# Binder design review: a three-helix minibinder against transmembrane protein 98

The target is transmembrane protein 98, a membrane protein; the stretch used here may be only one domain of it.

Target sequence: MVLIALAITSGLYGWIGARAARSLRSVADELCSVRPHIESVANAELPRRAVDVDRAISNMAPALRVLLPVLSRSEKHLSTRGLSHTALYSHVSQILKDIMDFNRKRKLRDADWALGHLKTIRDDASALESICRSL

The starting design is an 84-residue minibinder built from three helices.

Starting sequence: RRRDDDDDDEAAERLKELAREALADYREEKRENADEYGLDDDEVDEVTEEAKAAILVRVDRWVEEFGADDLDAAAKLLKFDLWA

Predicted starting complex, target first:
Amino acid sequence: MVLIALAITSGLYGWIGARAARSLRSVADELCSVRPHIESVANAELPRRAVDVDRAISNMAPALRVLLPVLSRSEKHLSTRGLSHTALYSHVSQILKDIMDFNRKRKLRDADWALGHLKTIRDDASALESICRSL
Amino acid sequence: RRRDDDDDDEAAERLKELAREALADYREEKRENADEYGLDDDEVDEVTEEAKAAILVRVDRWVEEFGADDLDAAAKLLKFDLWA
């Protein structure tokens, strides 16, 4: 329902709108097929102390590895269909970027940076999970 | 017998190209920031060769797992594992 409403609000062209709605639904279905992993990231307990950051990373990494291919396929699917302006694309693109930036830079940055970035990824996952809840 | 043998071979070559590109970025990052990583030039080459070996072992698995249609996804997972 929410996906159809999003497609309707972004464009009211008959056959174009129907195709856009199918693409948005297909992406949402694939994302929500890995909902337990999205929830794992969104509900991750993050430490106050730097000494515990490595454990938090280790606990979150398996879910992130499951999410990455799904997020990448979703981003490509929406982009190739001209749907880069949608809220769904923005959420998918944002979390994907934050995961890849975290992974590339975490060894060069201190624990405070890592903790802040894990909080950002958690917030991104919460936004993504809310899409699955509204289905 | 796989129905996509020709596509799988092309996909494996494309993923190897993406892996080489990622390894070049990896080496450049390690070299530019060698002091922060605690590496000298020989150690940069050594860790890059270790990363290369690890990635090449995974390429065939990822082609089987993701297929030709999901190479961008496989490349992101490759980068995730490389930098982890």

The design sits across a helical surface of the target that mixes greasy residues (Leu64, Leu68, Pro69, Leu96, Ile99, Met100, Leu108) with many basic ones (Arg65, Arg73, Lys76, Arg104, Arg106, Lys107). The binder's helix 3 does most of the work. Its Phe80 lies among target Leu64, Arg65, Leu68, Ile99 and Asn103, and its backbone hydrogen-bonds to Asn103. Binder Asp72 and Asp81 form salt bridges with target Lys76 and Arg65, while Leu77 and Trp83 rest against Arg65 and against Asn103 and Arg104. Helix 1 adds Asn33 and Tyr37 against target Leu108, and helix 2 adds Phe66 against Pro69. One blemish is binder Arg58, which sits near target Arg65, like charge facing like.

The structures and the binding effects described here are all computed; none has been measured. "The parent sequence" means the best design so far, to which each new mutant is compared.

## Glutamate 29 to proline, arginine 61 to leucine

For the mutant with glutamate 29 to proline and arginine 61 to leucine, predicted affinity for the target falls relative to the parent sequence, here the starting design. Glu29, on helix 1, only grazes target Arg104 and Leu108, and Arg61, on helix 2, has no steady partner. The model settles on no reliable placement for the mutant, so there are no new contacts to read. Proline fits poorly inside a helix, which may disturb helix 1, but the two replacements are not separated. The parent sequence stays as it is.

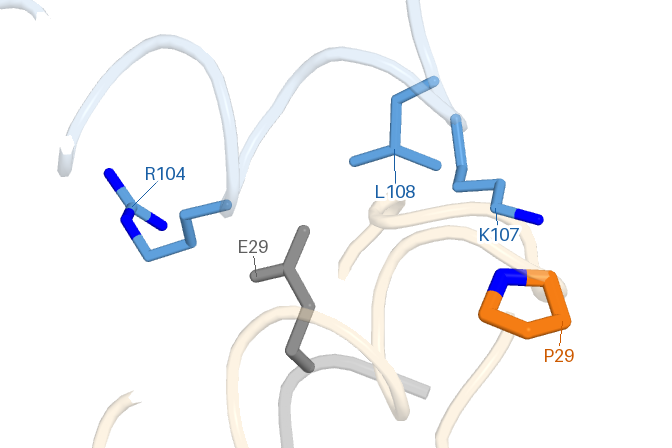
Glutamate 29 to proline, laid onto the starting design's pose, with the old side chain in gray, the new one in orange and target Arg104, Lys107 and Leu108 in blue. Throughout, dashed lines are the polar contacts of just the one model drawn; some don't hold up in repeat predictions, and the text doesn't count them.

## Glutamate 29 to alanine, alanine 84 to serine

It is binding to the target that is assessed for the mutant with glutamate 29 to alanine and alanine 84 to serine; it is predicted to bind about as strongly as the parent sequence. Alanine 29 keeps only a light touch on target Arg104. At the C-terminal end, Ala84 brushes target Asn103, Arg106 and Lys107, and the serine replacing it hydrogen-bonds to Asn103. The contacts do not explain why this new bond brings no overall gain. Neither replacement is carried forward.

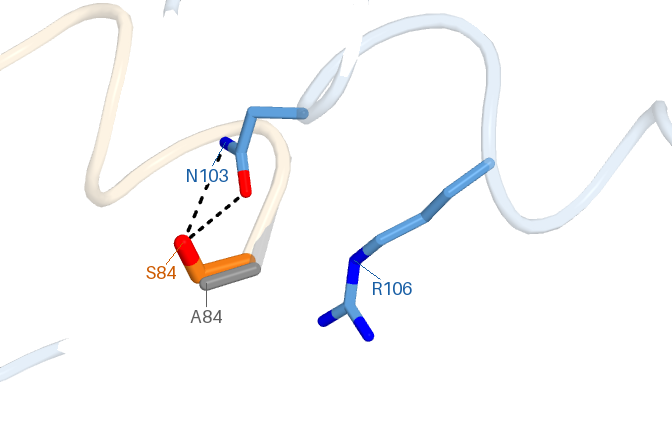
Alanine 84 to serine, near target Asn103 and Arg106.

## Lysine 79 to aspartate, phenylalanine 80 to tryptophan

Against the target, the mutant with lysine 79 to aspartate and phenylalanine 80 to tryptophan is predicted to perform far better than the parent sequence. Both positions are on helix 3. Lys79 lightly touches target Met100 and Asn103; Asp79 sits against Met100 and forms a salt bridge with Arg104. Trp80 keeps all of Phe80's contacts, including the backbone hydrogen bond to Asn103, and adds Ala61. Swapping a positive charge for a negative one beside an arginine, and a larger aromatic ring in a greasy pocket, both plausibly help, though their shares cannot be told apart. Both replacements enter the parent sequence.

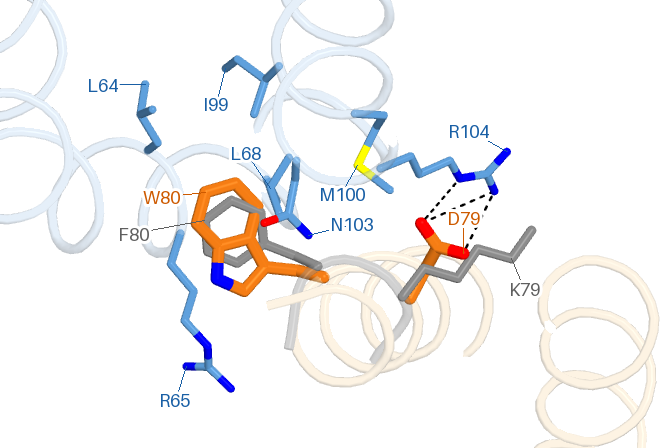
Lysine 79 to aspartate and phenylalanine 80 to tryptophan, among target Leu64, Arg65, Leu68, Ile99, Met100, Asn103 and Arg104.

## Asparagine 33 to tryptophan, leucine 77 to phenylalanine

After asparagine 33 to tryptophan and leucine 77 to phenylalanine, the predicted affinity for the target is far lower. In the parent sequence, Asn33 on helix 1 rests against target Leu108, and Leu77 on helix 3 lies against Arg65, Leu68 and Pro69. The mutant's pose is too uncertain to show what replaces these contacts. Both new side chains are bulkier, so crowding is a likely cause, at one site or both. The parent sequence is kept.

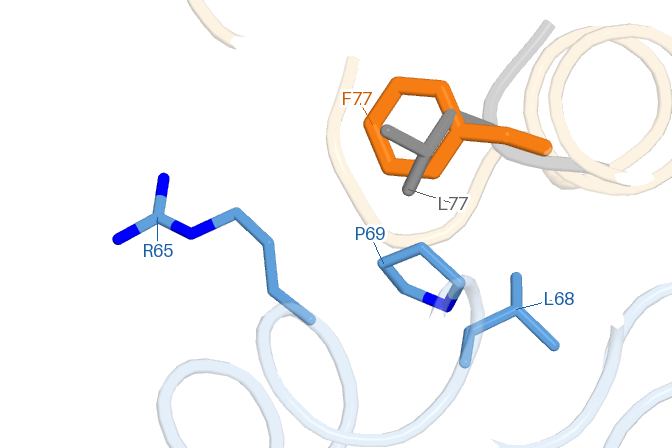
Leucine 77 to phenylalanine, beside target Arg65, Leu68 and Pro69.

## Asparagine 33 to phenylalanine, lysine 76 to glutamate

Entry asparagine 33 to phenylalanine with lysine 76 to glutamate — effect: predicted to be strongly unfavorable for binding. Asn33 again gives up its place against target Leu108 for an aromatic ring. The binder's Lys76, on helix 3, lies along target Leu96 and Met100, where its long side chain can offer greasy contact. Glutamate is shorter and reverses the charge, which may suit that spot less well. The model gives no dependable pose, and the two effects remain entangled. Neither replacement is kept.

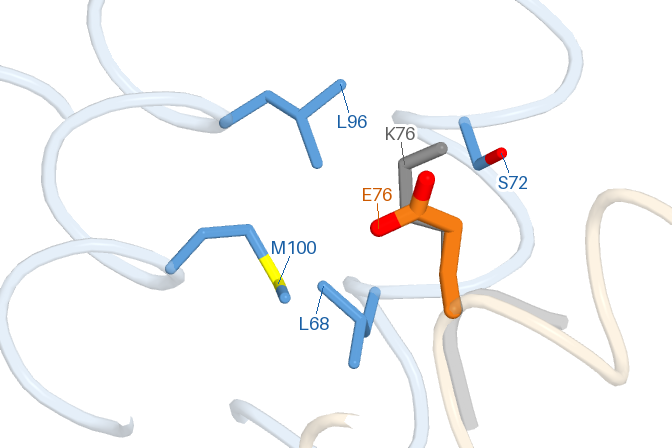
Lysine 76 to glutamate in the binder, near target Leu68, Ser72, Leu96 and Met100.

## Tyrosine 37 to tryptophan, aspartate 81 to proline

For the mutant with tyrosine 37 to tryptophan and aspartate 81 to proline, predicted affinity for the target drops far below that of the parent sequence. Tyr37, on helix 1, rests against target Leu108; Asp81, on helix 3, pairs with Arg65. Proline has no charge to offer that arginine, so the salt bridge cannot survive, whatever the tryptophan does. The mutant's own pose is unresolved, and the cost of each replacement is unknown. The parent sequence does not change.

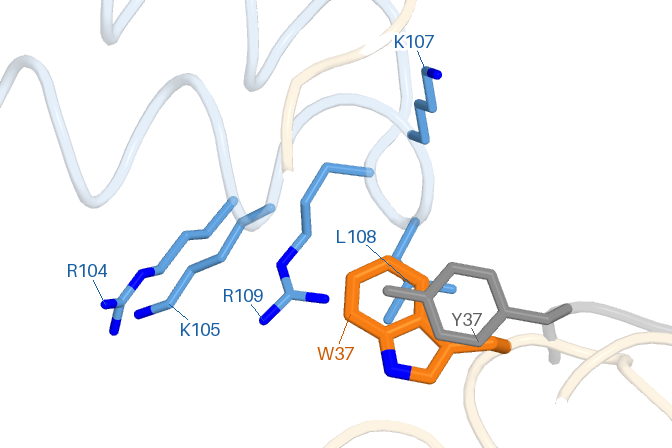
Tyrosine 37 to tryptophan, laid onto the parent's pose, near target Arg104, Lys105, Lys107, Leu108 and Arg109.

## Aspartate 79 to valine, tryptophan 80 to phenylalanine

It is binding to the target that is assessed for the mutant with aspartate 79 to valine and tryptophan 80 to phenylalanine; it is predicted to bind far less strongly than the parent sequence. Position 80 returns to its original phenylalanine, while position 79 becomes greasy. Valine cannot form the salt bridge that Asp79 makes with target Arg104, and that loss probably contributes. With no trustworthy pose, the share due to the smaller ring at position 80 stays open. Asp79 and Trp80 remain in the parent sequence.

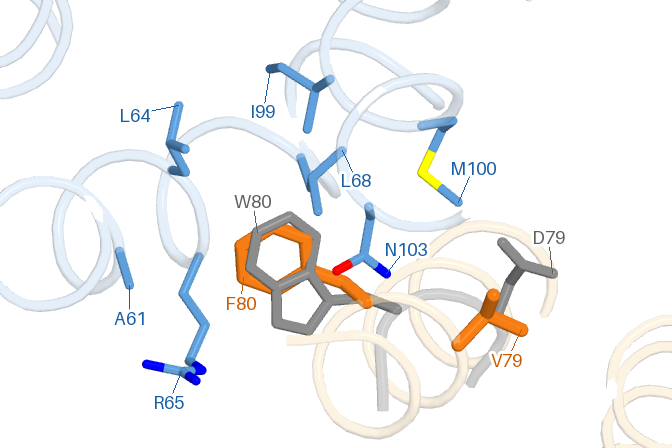
Aspartate 79 to valine and tryptophan 80 to phenylalanine, among target Ala61, Leu64, Arg65, Leu68, Ile99, Met100 and Asn103.

## Alanine 73 to glycine, leucine 77 to phenylalanine

Against the target, the mutant with alanine 73 to glycine and leucine 77 to phenylalanine is predicted to perform far worse than the parent sequence. Ala73, on helix 3, sits against target Pro69, a neighbor it shares with Leu77. Glycine has no side chain to fill that space and tends to loosen helices, a plausible part of the loss. Phenylalanine 77 appears here with a different partner than before, so its own effect is still not isolated. The model finds no clear pose, and the parent sequence stands.

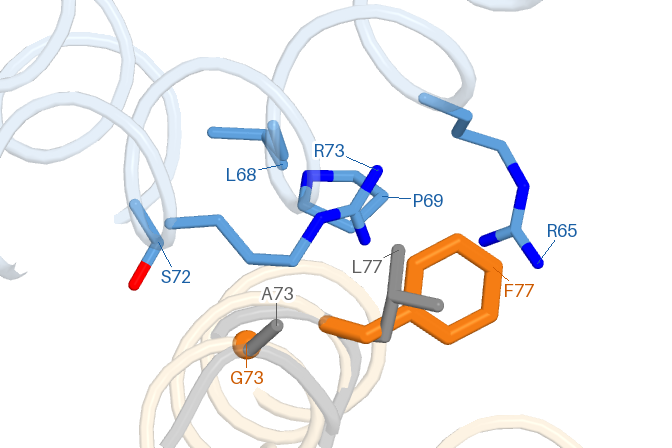
Alanine 73 to glycine and leucine 77 to phenylalanine, near target Arg65, Leu68, Pro69, Ser72 and Arg73.

## Alanine 84 to serine

After alanine 84 to serine, the predicted affinity for the target is higher. This time the replacement is made alone, with Asp79 and Trp80 already in place. The backbone at position 84 hydrogen-bonds to target Lys107 before and after. Serine adds a hydrogen bond to Asn103, which alanine's side chain cannot make, and this is the likely source of the gain. Serine 84 joins the parent sequence.

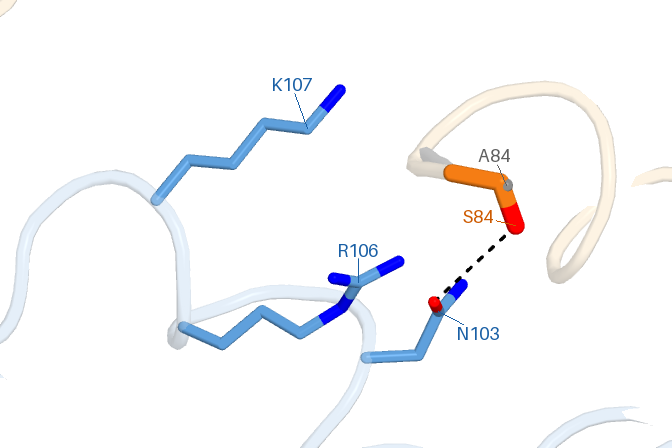
Alanine 84 to serine, near target Asn103, Arg106 and Lys107.

## Alanine 34 to leucine

Entry alanine 34 to leucine — effect: predicted to be neutral for binding. Position 34, on helix 1, has no steady target contact with either side chain. Binder Glu36 does come to rest against target Leu108 in the mutant, but with no predicted benefit. Extra greasy bulk probably matters little where it meets no target surface. Alanine 34 stays.

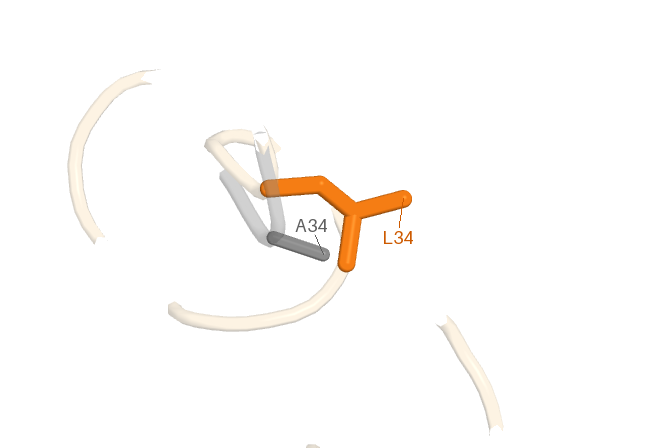
Alanine 34 to leucine, with no target residue close enough to be drawn.

## Aspartate 81 to phenylalanine, tryptophan 83 to glycine

For the mutant with aspartate 81 to phenylalanine and tryptophan 83 to glycine, predicted affinity for the target falls far below that of the parent sequence. Both positions are on helix 3. Asp81 pairs with target Arg65, and Trp83 spreads over Asn103 and Arg104. Phenylalanine brings no charge and glycine no side chain, so both original interactions are likely lost together. The uncertain pose does not show which matters more. Neither replacement is adopted.

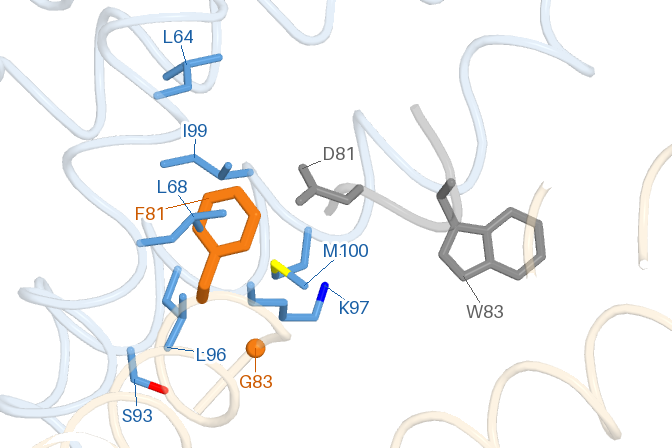
Aspartate 81 to phenylalanine and tryptophan 83 to glycine, laid onto the parent's pose, with target Leu64, Leu68, Ser93, Leu96, Lys97, Ile99 and Met100.

## Arginine 14 to glutamate, glutamate 29 to aspartate

It is binding to the target that is assessed for the mutant with arginine 14 to glutamate and glutamate 29 to aspartate; it is predicted to bind more strongly than the parent sequence. Both positions are on helix 1. Residue 14 has no steady target contact before or after, and residue 29 only skims target Leu108 in both. The visible change is elsewhere: binder Asp25 now forms a salt bridge with target Arg104. Removing a positive charge from a binder that faces a basic surface may also help, but neither replacement is tested alone. Both are carried forward.

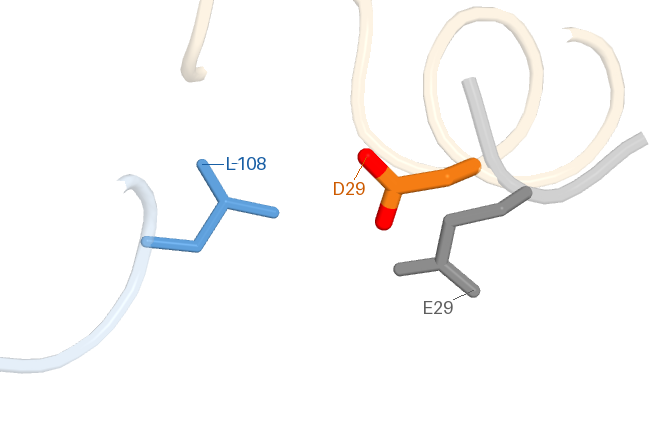
Glutamate 29 to aspartate, near target Leu108.

## Aspartate 69 to glutamate, leucine 78 to isoleucine

Against the target, the mutant with aspartate 69 to glutamate and leucine 78 to isoleucine is predicted to perform on par with the parent sequence. Residue 69, in the loop before helix 3, lightly touches target Lys76 in either form. Residue 78, on helix 3, has no steady target contact. Each replacement preserves the character of the side chain, acidic or greasy, which fits the flat result. The parent sequence is unchanged.

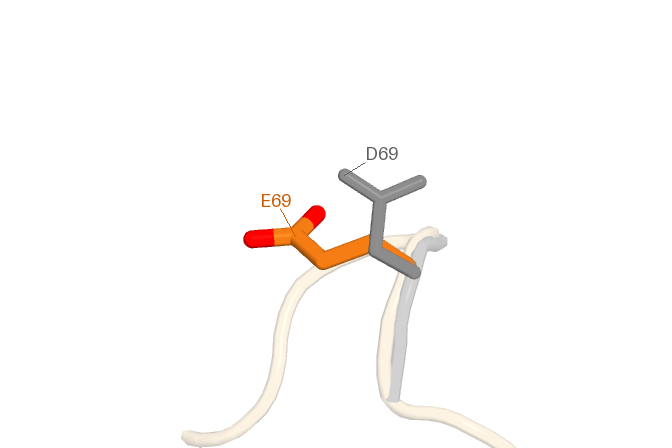
Aspartate 69 to glutamate, with no target residue close enough to be drawn.

## Aspartate 35 to glutamate, aspartate 72 to glutamate

After aspartate 35 to glutamate and aspartate 72 to glutamate, the predicted affinity for the target is about the same. Residue 35, on helix 1, meets no target residue steadily. Asp72, at the start of helix 3, forms a salt bridge with target Lys76; glutamate there only lightly touches Ser72 and Lys76. Both replacements keep the negative charge, which may be enough near a lysine. Both aspartates stay.

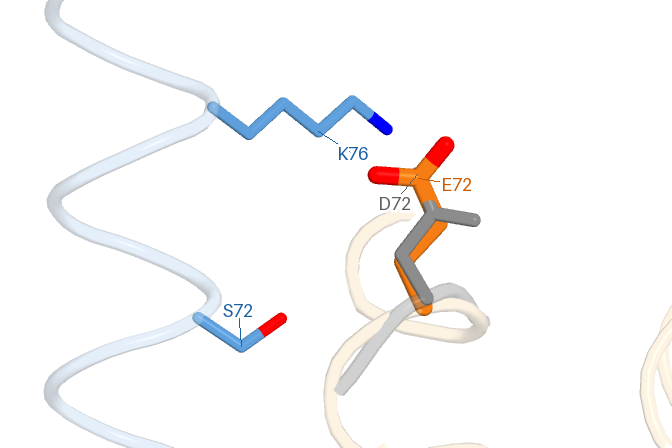
Aspartate 72 to glutamate, near target Ser72 and Lys76.

## Leucine 77 to glutamine, aspartate 81 to glutamate

Entry leucine 77 to glutamine with aspartate 81 to glutamate — effect: predicted to be strongly unfavorable for binding. Here the pose can be read. Glutamine's side chain hydrogen-bonds to the backbone of target Arg65, but leucine's contacts with Arg65, Leu68 and Pro69 are gone. Glutamate 81 keeps its charge yet loses the salt bridge with Arg65, and Trp80 loses Ala61. One polar bond probably does not repay the lost greasy contact, though the fault may lie at either position. The parent sequence holds.

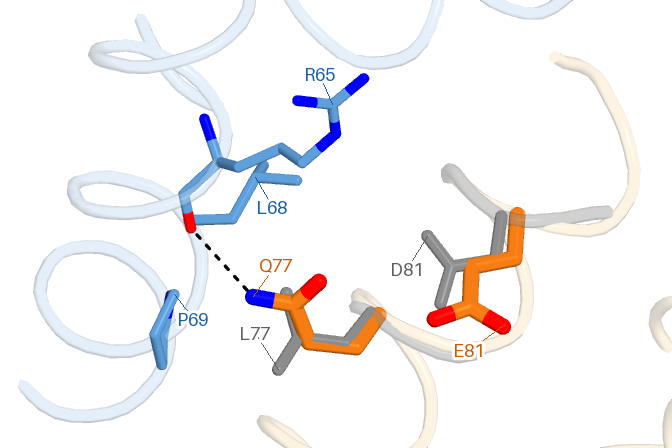
Leucine 77 to glutamine and aspartate 81 to glutamate, near target Arg65, Leu68 and Pro69.

## Lysine 76 to methionine, aspartate 81 to tryptophan

For the mutant with lysine 76 to methionine and aspartate 81 to tryptophan, predicted affinity for the target falls far below that of the parent sequence. Methionine 76 still reaches target Leu96 and touches Ser72, but no longer Met100. Tryptophan 81 finds no steady partner, and Leu77 lets go of Arg65. An uncharged ring cannot replace aspartate's pairing with that arginine, a probable part of the damage. The share due to methionine is unresolved, and neither replacement is kept.

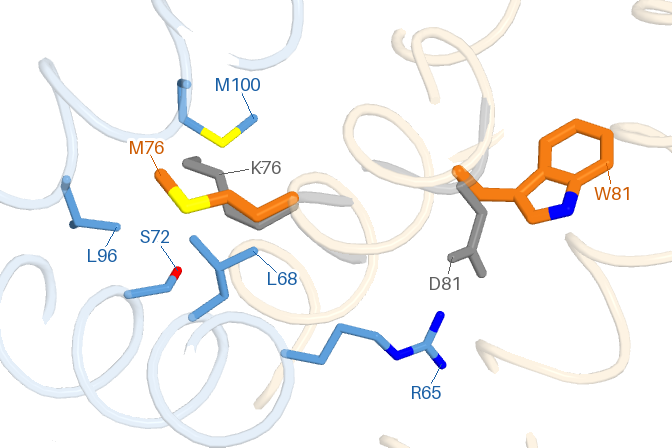
Lysine 76 to methionine and aspartate 81 to tryptophan in the binder, near target Arg65, Leu68, Ser72, Leu96 and Met100.

## Aspartate 72 to glutamate

It is binding to the target that is assessed for the aspartate 72 to glutamate mutant; it is predicted to bind about as strongly as the parent sequence. Made alone, the replacement again trades the salt bridge with target Lys76 for light touches on Ser72 and Lys76. Keeping a negative charge near the lysine may offset the looser contact. Aspartate 72 remains.

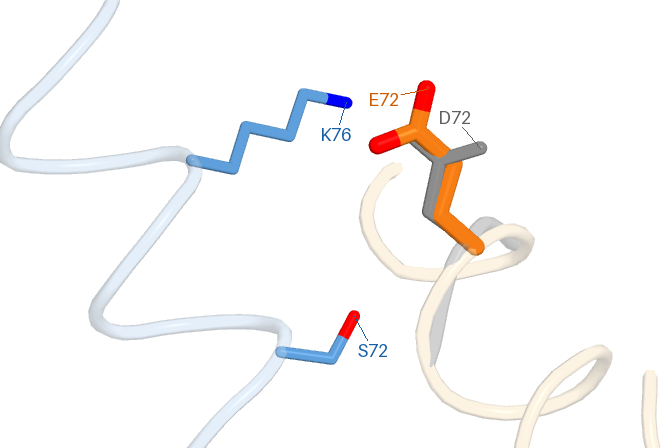
Aspartate 72 to glutamate as a single replacement, near target Ser72 and Lys76.

## The overall best design

The best design is the parent sequence after arginine 14 to glutamate and glutamate 29 to aspartate. It also carries aspartate 79, tryptophan 80 and serine 84, and it is predicted to bind far more strongly than the starting design.

Final sequence: RRRDDDDDDEAAEELKELAREALADYREDKRENADEYGLDDDEVDEVTEEAKAAILVRVDRWVEEFGADDLDAAAKLLDWDLWS

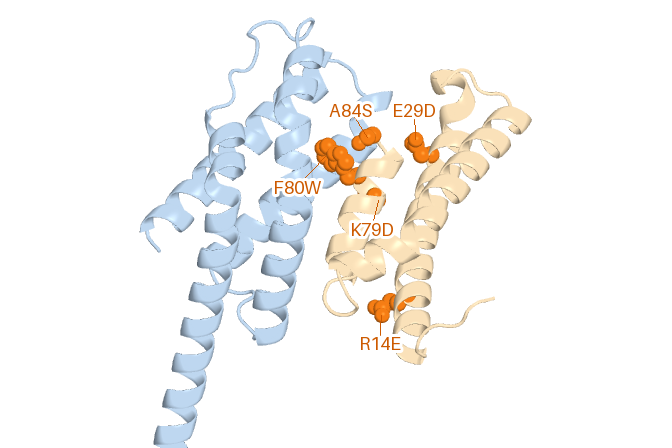
The whole final complex, with the target in pale blue, the binder in pale orange and the side chains that differ from the start as orange spheres.

## What this target wants from a binder

The predictions favor a helix that lays a greasy face into the target's groove and sets acids against its basic rim. Position 80 is the center: a large aromatic reaches Ala61, Leu64, Leu68 and Ile99, and tryptophan appears in the better designs, though always tested alongside a change at position 79. There, aspartate suits Met100 and Arg104, while lysine and valine appear in weaker designs.

Position 77 favors leucine; phenylalanine and glutamine both occur in much weaker mutants, always with a partner. Position 81 favors aspartate facing Arg65. Proline, phenylalanine, tryptophan and even glutamate all coincide with large predicted losses, again never alone. Position 72 is more forgiving, since glutamate does as well as aspartate near Lys76. Serine at position 84 has the clearest support, as its gain is predicted for a single replacement.

Around this core, the safer course is to keep the binder's Asn33, Tyr37, Ala73, Lys76 and Trp83, because every mutant that changes them is predicted to be far weaker, although other changes are always present. On helix 1, acids near Arg104 look promising, with Asp25 as the example. Above all, the predictions advise against proline within the helices, against bulkier aromatics at positions 33 and 77, and against giving up the acids that face Arg65 and Arg104.